# Fitting an antibody to a DUF177 domain-containing protein

How can one binding surface suit both oily side chains and a cluster of mixed charges? This site on a DUF177 domain-containing protein offers hydrophobic residues on a helix, acidic residues on a strand, and loops carrying both kinds of charge. A binder has to cover the nonpolar surface while compensating the polar groups it takes away from water.

The binder here is an antibody Fv, numbered sequentially along each chain shown. All structures are predicted, and the verdicts on binding are computed from their interfaces, not measured.

Target sequence: MLSFNVAQLEKGLIGSTREYQIDDPLTVDGQNINVKGSVKFTRTNRSILVSTDLKTALPLECCRCLNQYECPLEVRFEEEFFPTLDVTSGLPLDVEDAEENFTIDEHHVLDLTEAIRQYVILAQPMKPLCRIDCPGIQTK

Starting design: VH: QITLKESGPTLVKPTQTLTLTCTVSGFDAAYSRINWIRQPPGKALEWLGVIRPLNRKSYNAAFMSRLTITKDNSKNQVVLTMNNMDPVDTATYYCARRGIASSERGFDYWGQGTLVTVSS VL: DIQMTQSPSSLSASVGDRVTITCKASQDIDSGLAWYQQKPGKAPKLLIYDADILQTGVPDRFSGSGYGTDFTFTISSLQPEDIATYFCQQYKSKPYTFGQGTKLEIK

The predicted pose of the binder on its target:
């Protein structure tokens, strides 16, 4: 499950936390992968901070030999999610740089899907190698 | 050890483009929030902008039309480009890391600063 | 833009004195305020964030308080190494803005 209702956490004291284990499918660049690990939500003054420690594997093409291989990735990030509706008053909140921030919807649902997808993309090696010492294309 | 270091010092002529490079060590720029801040001689610090993970950026509206911040993750570097420089842009320029948002911290690590002089 | 007004602009005190500097925001910034120390020719050093939380490694003679628009920075017992310029910064909303600073000198 990558979507979470956070209304009770939003009402909680600053510094309150919720922890979850996830083991869920995700589509990245048209490929279905599974993302597994822990997520922690922390109530801040203005947001919910999400901290992750996730593992996945992504099919990539080796840049030396051109073979497909399963690239293991660790996905660890911290991101703020900003509420768009005040949980107490019910009034809309103006989120600065809304296109540049992750948000919590008007139903107080925090959806990790896009954040995880983007961080999986970021975690890819710049030069994918099926192994450290890949000899490249061999001909005999 | 966490460090940030600005390139320079730099002398530019009016109308020219300034390029400054912030090289970071002890942490990964790709997962960090790197800000550019300047201090004109004898004046308060001015925040210029930030580059965040996933290439997400915010700029001070006063500089937005001539300011670009980019990241080169392979070199662990953040680059400031400012077009159409003017003598009033003479200042010490800093790159600084903003702490993790969970603590809502200010700028916890700063580079040593680099003097940029804009003069004919 | 949120204007940050510091008071006083300069201050002379003796070693051991209690020093107080104030910072006023033109708009409500909740607790989104930091205090910095800047020595001549050096980059600023973060002392306090979130109005009242001491940065790791900073001596406990430094403290901060406030919420909303009015904030206070205190040095409980001034030491010789505390000669510097001190300034506040809001980070509630962009652009982030800084006070003009308070120059602190030893009598």
């Amino acid at each position: 499950m990558l979507s979470f209702n956070v209304a009770q956490l939003e009402k909680g004291l600053i510094g309150s936390t919720r922890e979850y284990q996830i083991d869920d499918p995700l589509t990245v660049d048209g490929q279905n992968i599974n993302v597994k690990g822990s997520v922690k939500f922390t109530r801040t003054n203005r947001s919910i901070l999400v901290s992750t420690d996730l593992k996945t594997a992504l099919p990539l093409e080796c840049c030396r030999c051109l073979n497909q291989y399963e690239c293991p990735l660790e996905v660890r990030f911290e991101e703020e999610f900003f509420p768009t509706l005040d949980v107490t008053s019910g009034l809309p909140l103006d989120v600065e740089d809304a296109e540049e921030n992750f948000t919590i919807d008007e139903h107080h649902v925090l959806d990790l899907t896009e954040a995880i997808r983007q961080y999986v993309i970021l975690a890819q090696p710049m030069k994918p190698l099926c192994r450290i010492d890949c000899p490249g294309i061999q001909t005999k | 050890q966490i460090t940030l270091k600005e390139s320079g010092p730099t002398l530019v002529k009016p109308t020219q483009t300034l390029t400054l490079t912030c090289t970071v060590s002890g942490f990964d720029a790709a997962y960090s929030r790197i800000n550019w801040i300047r201090q004109p001689p004898g004046k308060a610090l001015e925040w210029l902008g930030v580059i965040r993970p996933l290439n997400r950026k915010s700029y001070n509206a006063a500089f937005m039309s001539r300011l670009t911040i980019t990241k080169d993750n392979s070199k662990n570097q953040v680059v400031l480009t400012m077009n159409n420089m003017d003598p009033v842009d003479t200042a010490t320029y800093y790159c600084a890391r903003r702490g993790i948002a969970s603590s809502e911290r200010g700028f916890d690590y700063w580079g040593q600063g680099t003097l940029v002089t804009v003069s004919s | 833009d949120i204007q940050m007004t510091q008071s006083p602009s300069s201050l002379s005190a003796s070693v051991g004195d209690r020093v107080t500097i104030t910072c006023k925001a033109s708009q409500d910034i909740d607790s989104g305020l930091a205090w910095y120390q800047q020595k001549p020719g050096k980059a600023p050093k973060l002392l306090i964030y979130d109005a009242d939380i001491l940065q790791t490694g900073v001596p406990d003679r430094f403290s901060g308080s406030g919420y909303g628009t009015d904030f206070t920075f205190t040095i409980s017992s001034l030491q010789p190494e505390d000669i510097a310029t001190y300034f506040c910064q809001q980070y509630k909303s962009k652009p982030y803005t800084f006070g003009q600073g308070t120059k602190l000198e030893i009598k």

Each variant is made from, and compared with, the working design, meaning the best one so far.

## The heavy-chain loops at the strand and helices

What does heavy-chain I100P do in CDR-H3?

Prediction: Affinity is expected to stay about the same, and the working design keeps isoleucine. Ile100 rests against target Glu78, whereas proline finds no steady partner. Heavy-chain Arg33 also loses its hydrogen bond to the Glu78 backbone. These two contacts appear to count for little in this setting.

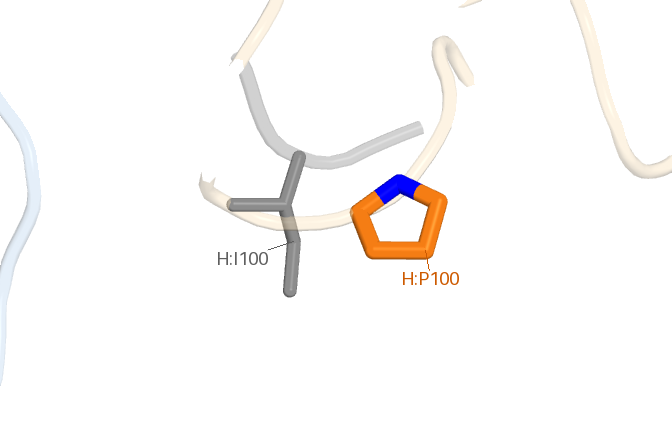
Heavy-chain I100P is shown with the old binder laid onto the new pose, the old side chain gray and the new one orange; target residues, blue in close-ups, are too distant to be drawn here. Only one of the repeated predictions is pictured each time, with dashes for its possible hydrogen bonds; the discussion ignores those that don't recur across predictions.

How does the site respond to heavy-chain L54E in CDR-H2?

Prediction: This change is expected to reduce affinity sharply. Leu54 nestles among target Phe102, Gln118, Tyr119 and Leu122, and with glutamate the antibody cannot be placed reliably. Burying a charge in this largely nonpolar patch is probably costly. Leucine stays.

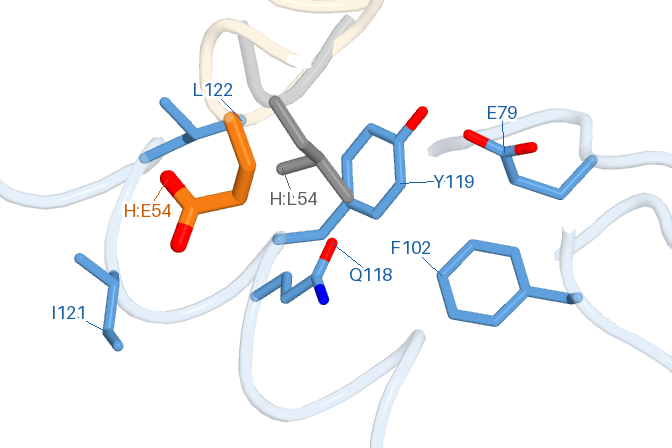
Heavy-chain L54E is shown with target Phe102, Gln118, Tyr119 and Leu122.

What follows from heavy-chain R56N, in the same loop?

Prediction: A large reduction in affinity is expected, so arginine is retained. Arg56 forms a salt bridge with target Glu79, hydrogen-bonds to the backbone of target Glu100, and lies against Glu100 and Phe102. The variant yields no trustworthy pose. Asparagine likely lacks both the reach and the charge to serve this acidic area.

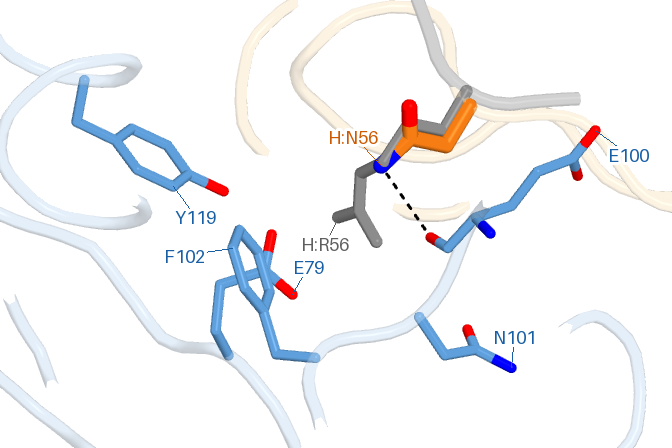
Heavy-chain R56N is shown with target Glu79, Glu100 and Phe102.

How does heavy-chain L54V compare with the working design?

Prediction: Valine is expected to reduce affinity and is not adopted. It still meets target Gln118, Tyr119 and Leu122 but no longer reaches Phe102, and heavy-chain Arg33 loses its bond to the target Glu78 backbone. The penalty is milder than with glutamate, which suggests that nonpolar character meets part of the need and that length matters too.

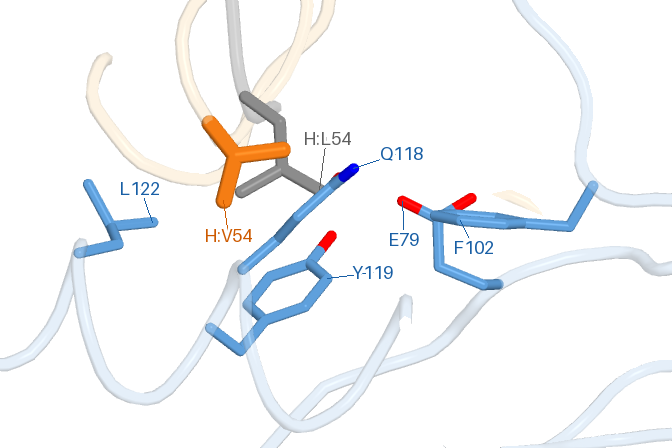
Heavy-chain L54V appears beside target Phe102, Gln118, Tyr119 and Leu122.

What happens with heavy-chain L54I/E104R?

Prediction: Together these changes are expected to reduce affinity greatly, and neither is kept. Isoleucine, branched closer to the backbone than leucine, holds on to target Gln118 and Tyr119 but gives up Phe102 and Leu122. In CDR-H3, Glu104 hydrogen-bonds to target Thr44 and the Asn45 backbone. Arginine makes no lasting contact, even though it removes a like-charge pairing with target Glu80. Both positions lose contacts, so the cost cannot be assigned to either alone.

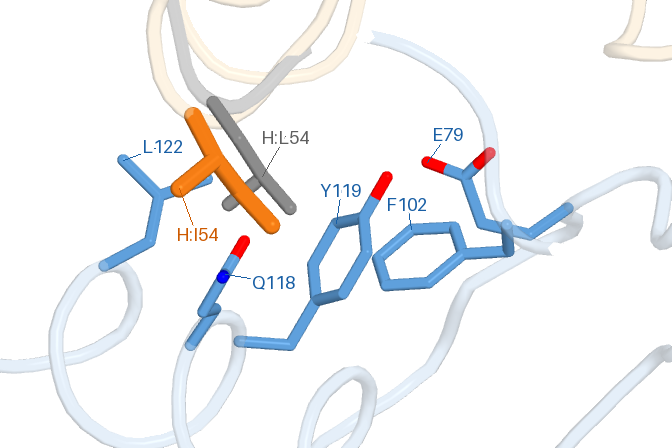
Heavy-chain L54I appears beside target Phe102, Gln118, Tyr119 and Leu122.

## The charged surface facing CDR-L3 and its neighbours

What is the effect of light-chain K94S in CDR-L3?

Prediction: Serine is expected to enhance affinity, and this variant becomes the working design. The backbone hydrogen bond from position 94 to target Glu96 survives, while lysine's salt bridge to target Asp97 goes. Light-chain Tyr96 now settles against target Arg46. An exposed salt bridge often contributes little, and the new packing may outweigh it, though the contacts do not establish the cause.

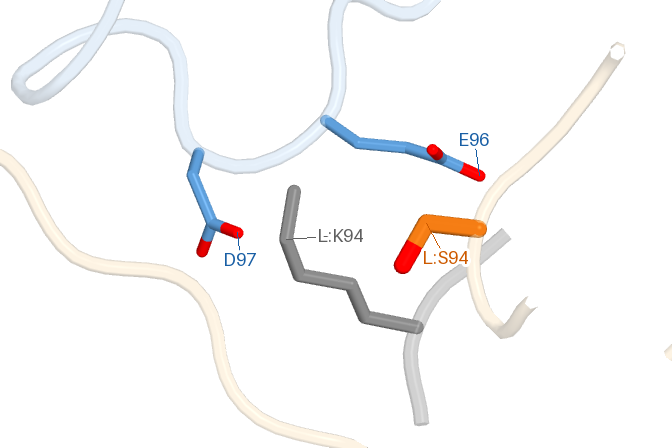
Light-chain K94S is shown with target Glu96 and Asp97.

How does heavy-chain R33N fare alongside light-chain D30G?

Prediction: The pair is expected to reduce affinity and is set aside. In CDR-H1, Arg33 bonds to the target Glu78 backbone and pairs with Glu79, while asparagine has no steady contact. Light-chain position 30 only grazes target Asn45 in either form.

Elsewhere, heavy-chain Ser103 gains a hydrogen bond and packing with target Glu80. However, heavy-chain Ile100 leaves target Leu49, and target Arg46 loses both its salt bridge to heavy-chain Glu104 and its packing with light-chain Tyr96. Removing Arg33 is the likelier cause, but this variant does not isolate it.

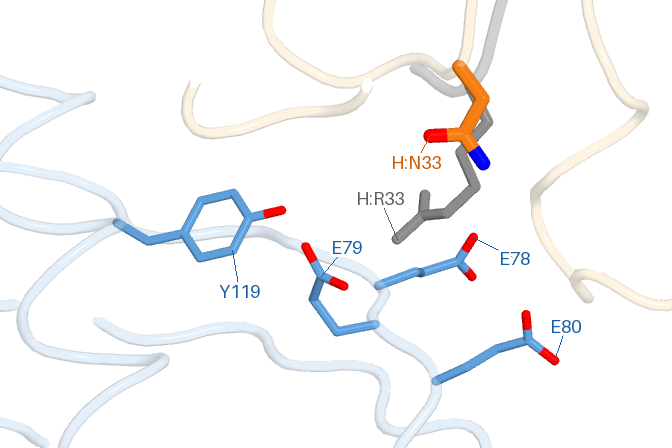
Heavy-chain R33N is shown with target Glu78, Glu79, Glu80 and Tyr119.

What comes of combining heavy-chain E104Q with light-chain S94Y?

Prediction: Reduced affinity is expected, so Glu104 and Ser94 remain. Glutamine stays against target Thr44 and gains a hydrogen bond to Glu80, but gives up glutamate's hydrogen bond to Thr44 and salt bridge to Arg46. Tyrosine keeps the backbone bond to target Glu96 and adds packing there. Meanwhile, heavy-chain Arg56 stops packing against target Glu100, as does light-chain Tyr96 against target Arg46. The gains apparently fail to cover the losses, and either change could be responsible.

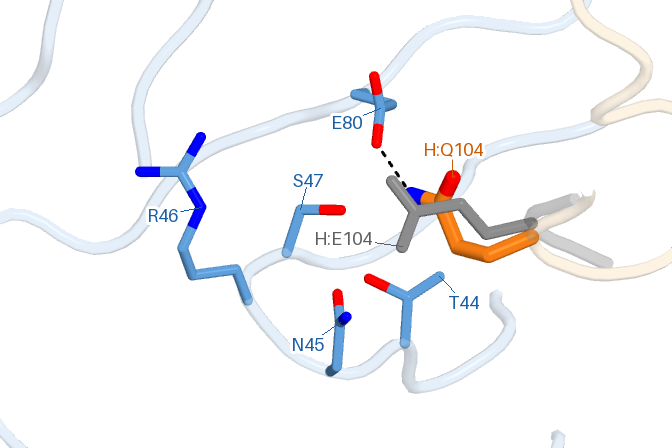
Heavy-chain E104Q is drawn with target Thr44, Asn45, Arg46 and Glu80.

What does the charge reversal of light-chain K92E bring?

Prediction: It is expected to reduce affinity, and lysine stays. In the working design, Lys92 of CDR-L3 only brushes target Asn45 and Arg46. Glutamate hydrogen-bonds to the first and forms a closely packed salt bridge with the second. Heavy-chain Arg98 is relieved of its closeness to target Arg46, but two salt bridges disappear: heavy-chain Arg98 with target Glu80, and heavy-chain Glu104 with target Arg46. The new ion pair may disturb a network worth more than it adds.

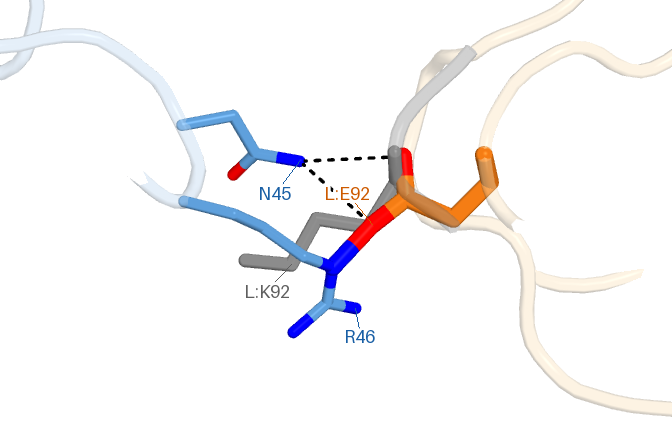
Light-chain K92E is drawn with target Asn45 and Arg46.

## Around target Tyr119 and the acidic strand

How is heavy-chain P53W received in CDR-H2?

Prediction: Tryptophan is expected to reduce affinity severely, leaving proline in place. Pro53 sits against target Tyr119, and the variant has no dependable binding pose. The bulky ring may not fit, or the loop may rely on proline for its shape.

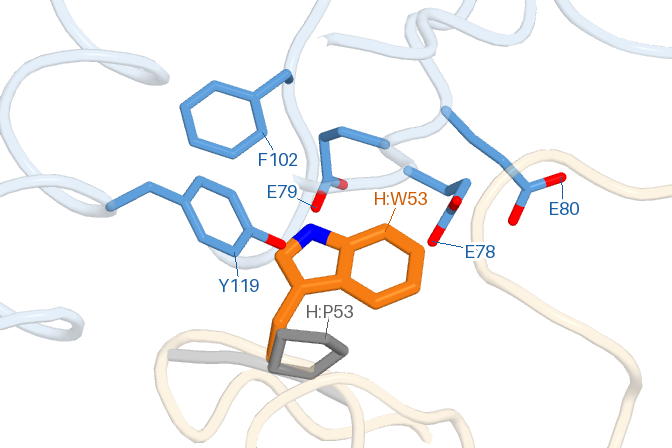
Heavy-chain P53W is laid onto the earlier design's pose, with target Glu78, Glu79, Glu80, Phe102 and Tyr119.

What results from heavy-chain R33Y?

Prediction: Expected affinity is much reduced, and arginine is kept. Tyrosine hydrogen-bonds to target Glu79 but replaces neither the salt bridge there nor the bond to the Glu78 backbone. Heavy-chain Glu104 also loses its salt bridge with target Arg46. Taken with the asparagine variant, this suggests that a neutral polar group is a poor substitute for a positive charge beside these glutamates.

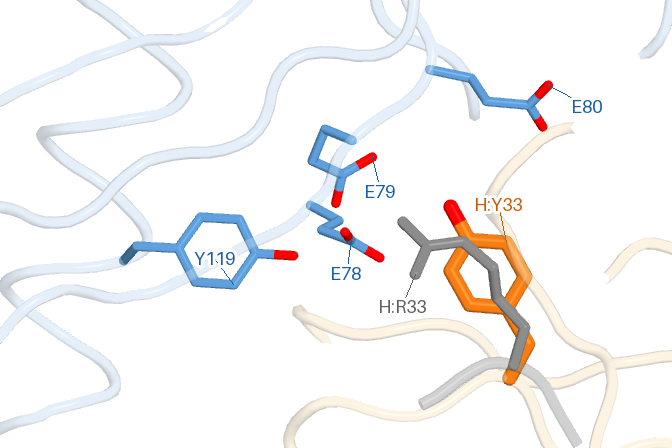
Heavy-chain R33Y appears with target Glu78, Glu79, Glu80 and Tyr119.

## CDR-L1 and CDR-H3 around target Asn45 and Arg46

Where does light-chain S31I leave the design?

Prediction: This change is expected to enhance affinity and joins the working design. Ser31 in CDR-L1 hardly reaches target Ile14 and Asn45, whereas isoleucine packs against Ile14. A small new hydrophobic contact is the probable source of the gain.

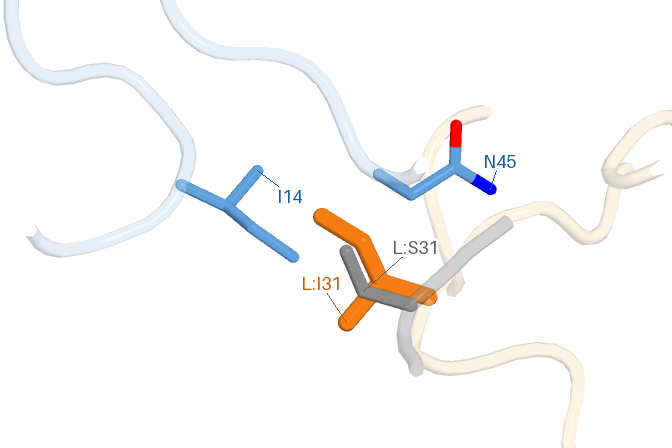
Light-chain S31I is shown with target Ile14 and Asn45.

What does heavy-chain R98E/S102P do in CDR-H3?

Prediction: Enhanced affinity is expected, and both changes are carried forward. Arg98 pairs with target Glu80 but lies near the like charge of target Arg46. Glutamate instead forms a salt bridge with Arg46. Position 102 remains marginal, skimming target Leu49 as serine and both Thr42 and Leu49 as proline.

Heavy-chain Arg33 trades its bonds to target Glu78 and Glu79 for a salt bridge with Glu80, which brings it near Arg46. Heavy-chain Arg105 gains a hydrogen bond to target Asn45, and light-chain Tyr96 loses its packing against target Arg46. Better charge matching is a plausible explanation, but proline could also stiffen the loop, and neither change is tested alone.

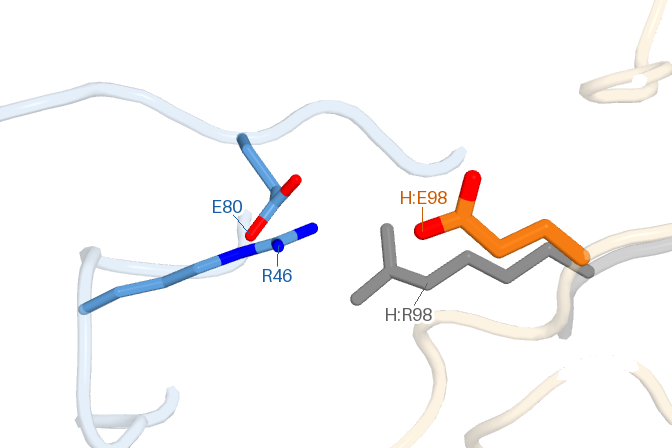
Heavy-chain R98E is shown with target Arg46 and Glu80.

How does heavy-chain I100V affect this interface?

Prediction: Valine is expected to reduce affinity, so isoleucine remains. Ile100 now lies against target Leu49, Glu78 and Glu80. The shorter side chain misses Glu78, and light-chain Asp30 loses a hydrogen bond to target Asn45. Because proline also gives up Glu78 in the starting design at no evident cost, the importance of this position seems to depend on its surroundings.

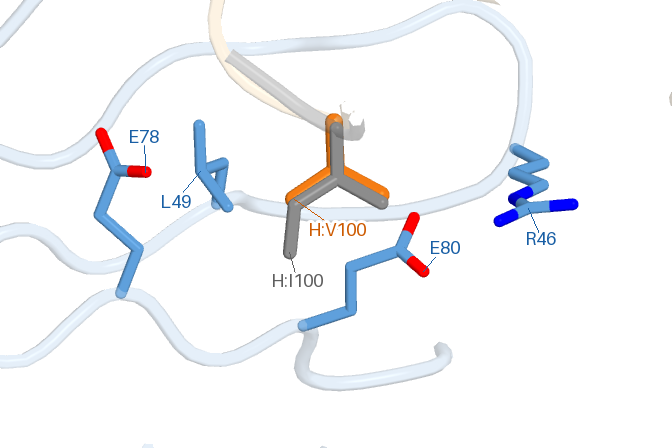
Heavy-chain I100V is drawn with target Arg46, Leu49, Glu78 and Glu80.

## The whole interface

The best design overall combines heavy-chain R98E/S102P with light-chain S31I/K94S. Its interface is modelled with confidence, and these changes are expected to enhance affinity greatly over the start.

Final design: VH: QITLKESGPTLVKPTQTLTLTCTVSGFDAAYSRINWIRQPPGKALEWLGVIRPLNRKSYNAAFMSRLTITKDNSKNQVVLTMNNMDPVDTATYYCAREGIAPSERGFDYWGQGTLVTVSS VL: DIQMTQSPSSLSASVGDRVTITCKASQDIDIGLAWYQQKPGKAPKLLIYDADILQTGVPDRFSGSGYGTDFTFTISSLQPEDIATYFCQQYKSSPYTFGQGTKLEIK

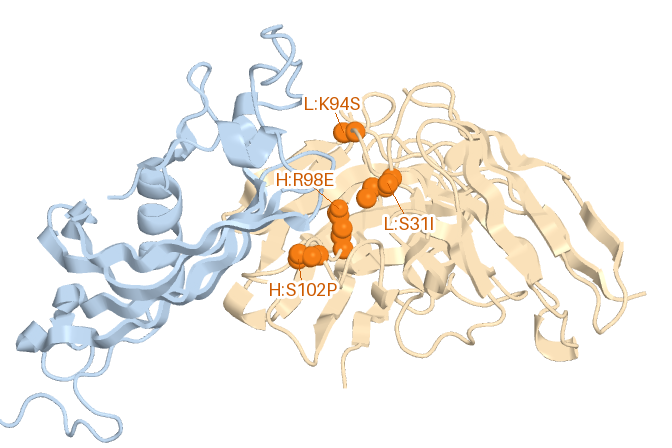
The whole final complex is shown with the target pale blue, the binder pale orange, and side chains that differ from the start as orange spheres.

At the hydrophobic patch formed by target Phe102, Tyr119 and Leu122, the predictions favor a close fit from heavy-chain Pro53, Leu54 and the long side chain of Arg56. Heavy-chain Tyr31 also packs there, though it is never varied. Isoleucine is preferred at light-chain 31, against target Ile14, and in the final setting at heavy-chain 100, against target Leu49, Glu78 and Glu80.

On the charged surface, they favor arginine at heavy-chain 33 facing the target's glutamates, and glutamate at heavy-chain 98 facing target Arg46, as tested together with heavy-chain Pro102. They also support a small serine at light-chain 94 and, less directly, keeping heavy-chain Glu104.

The predictions argue against a negative charge or a shorter side chain at heavy-chain 54, a bulky ring at heavy-chain 53, and neutral replacements for heavy-chain Arg33 or Arg56. They also disfavor an acid at light-chain 92, where one new salt bridge comes at the expense of two existing ones.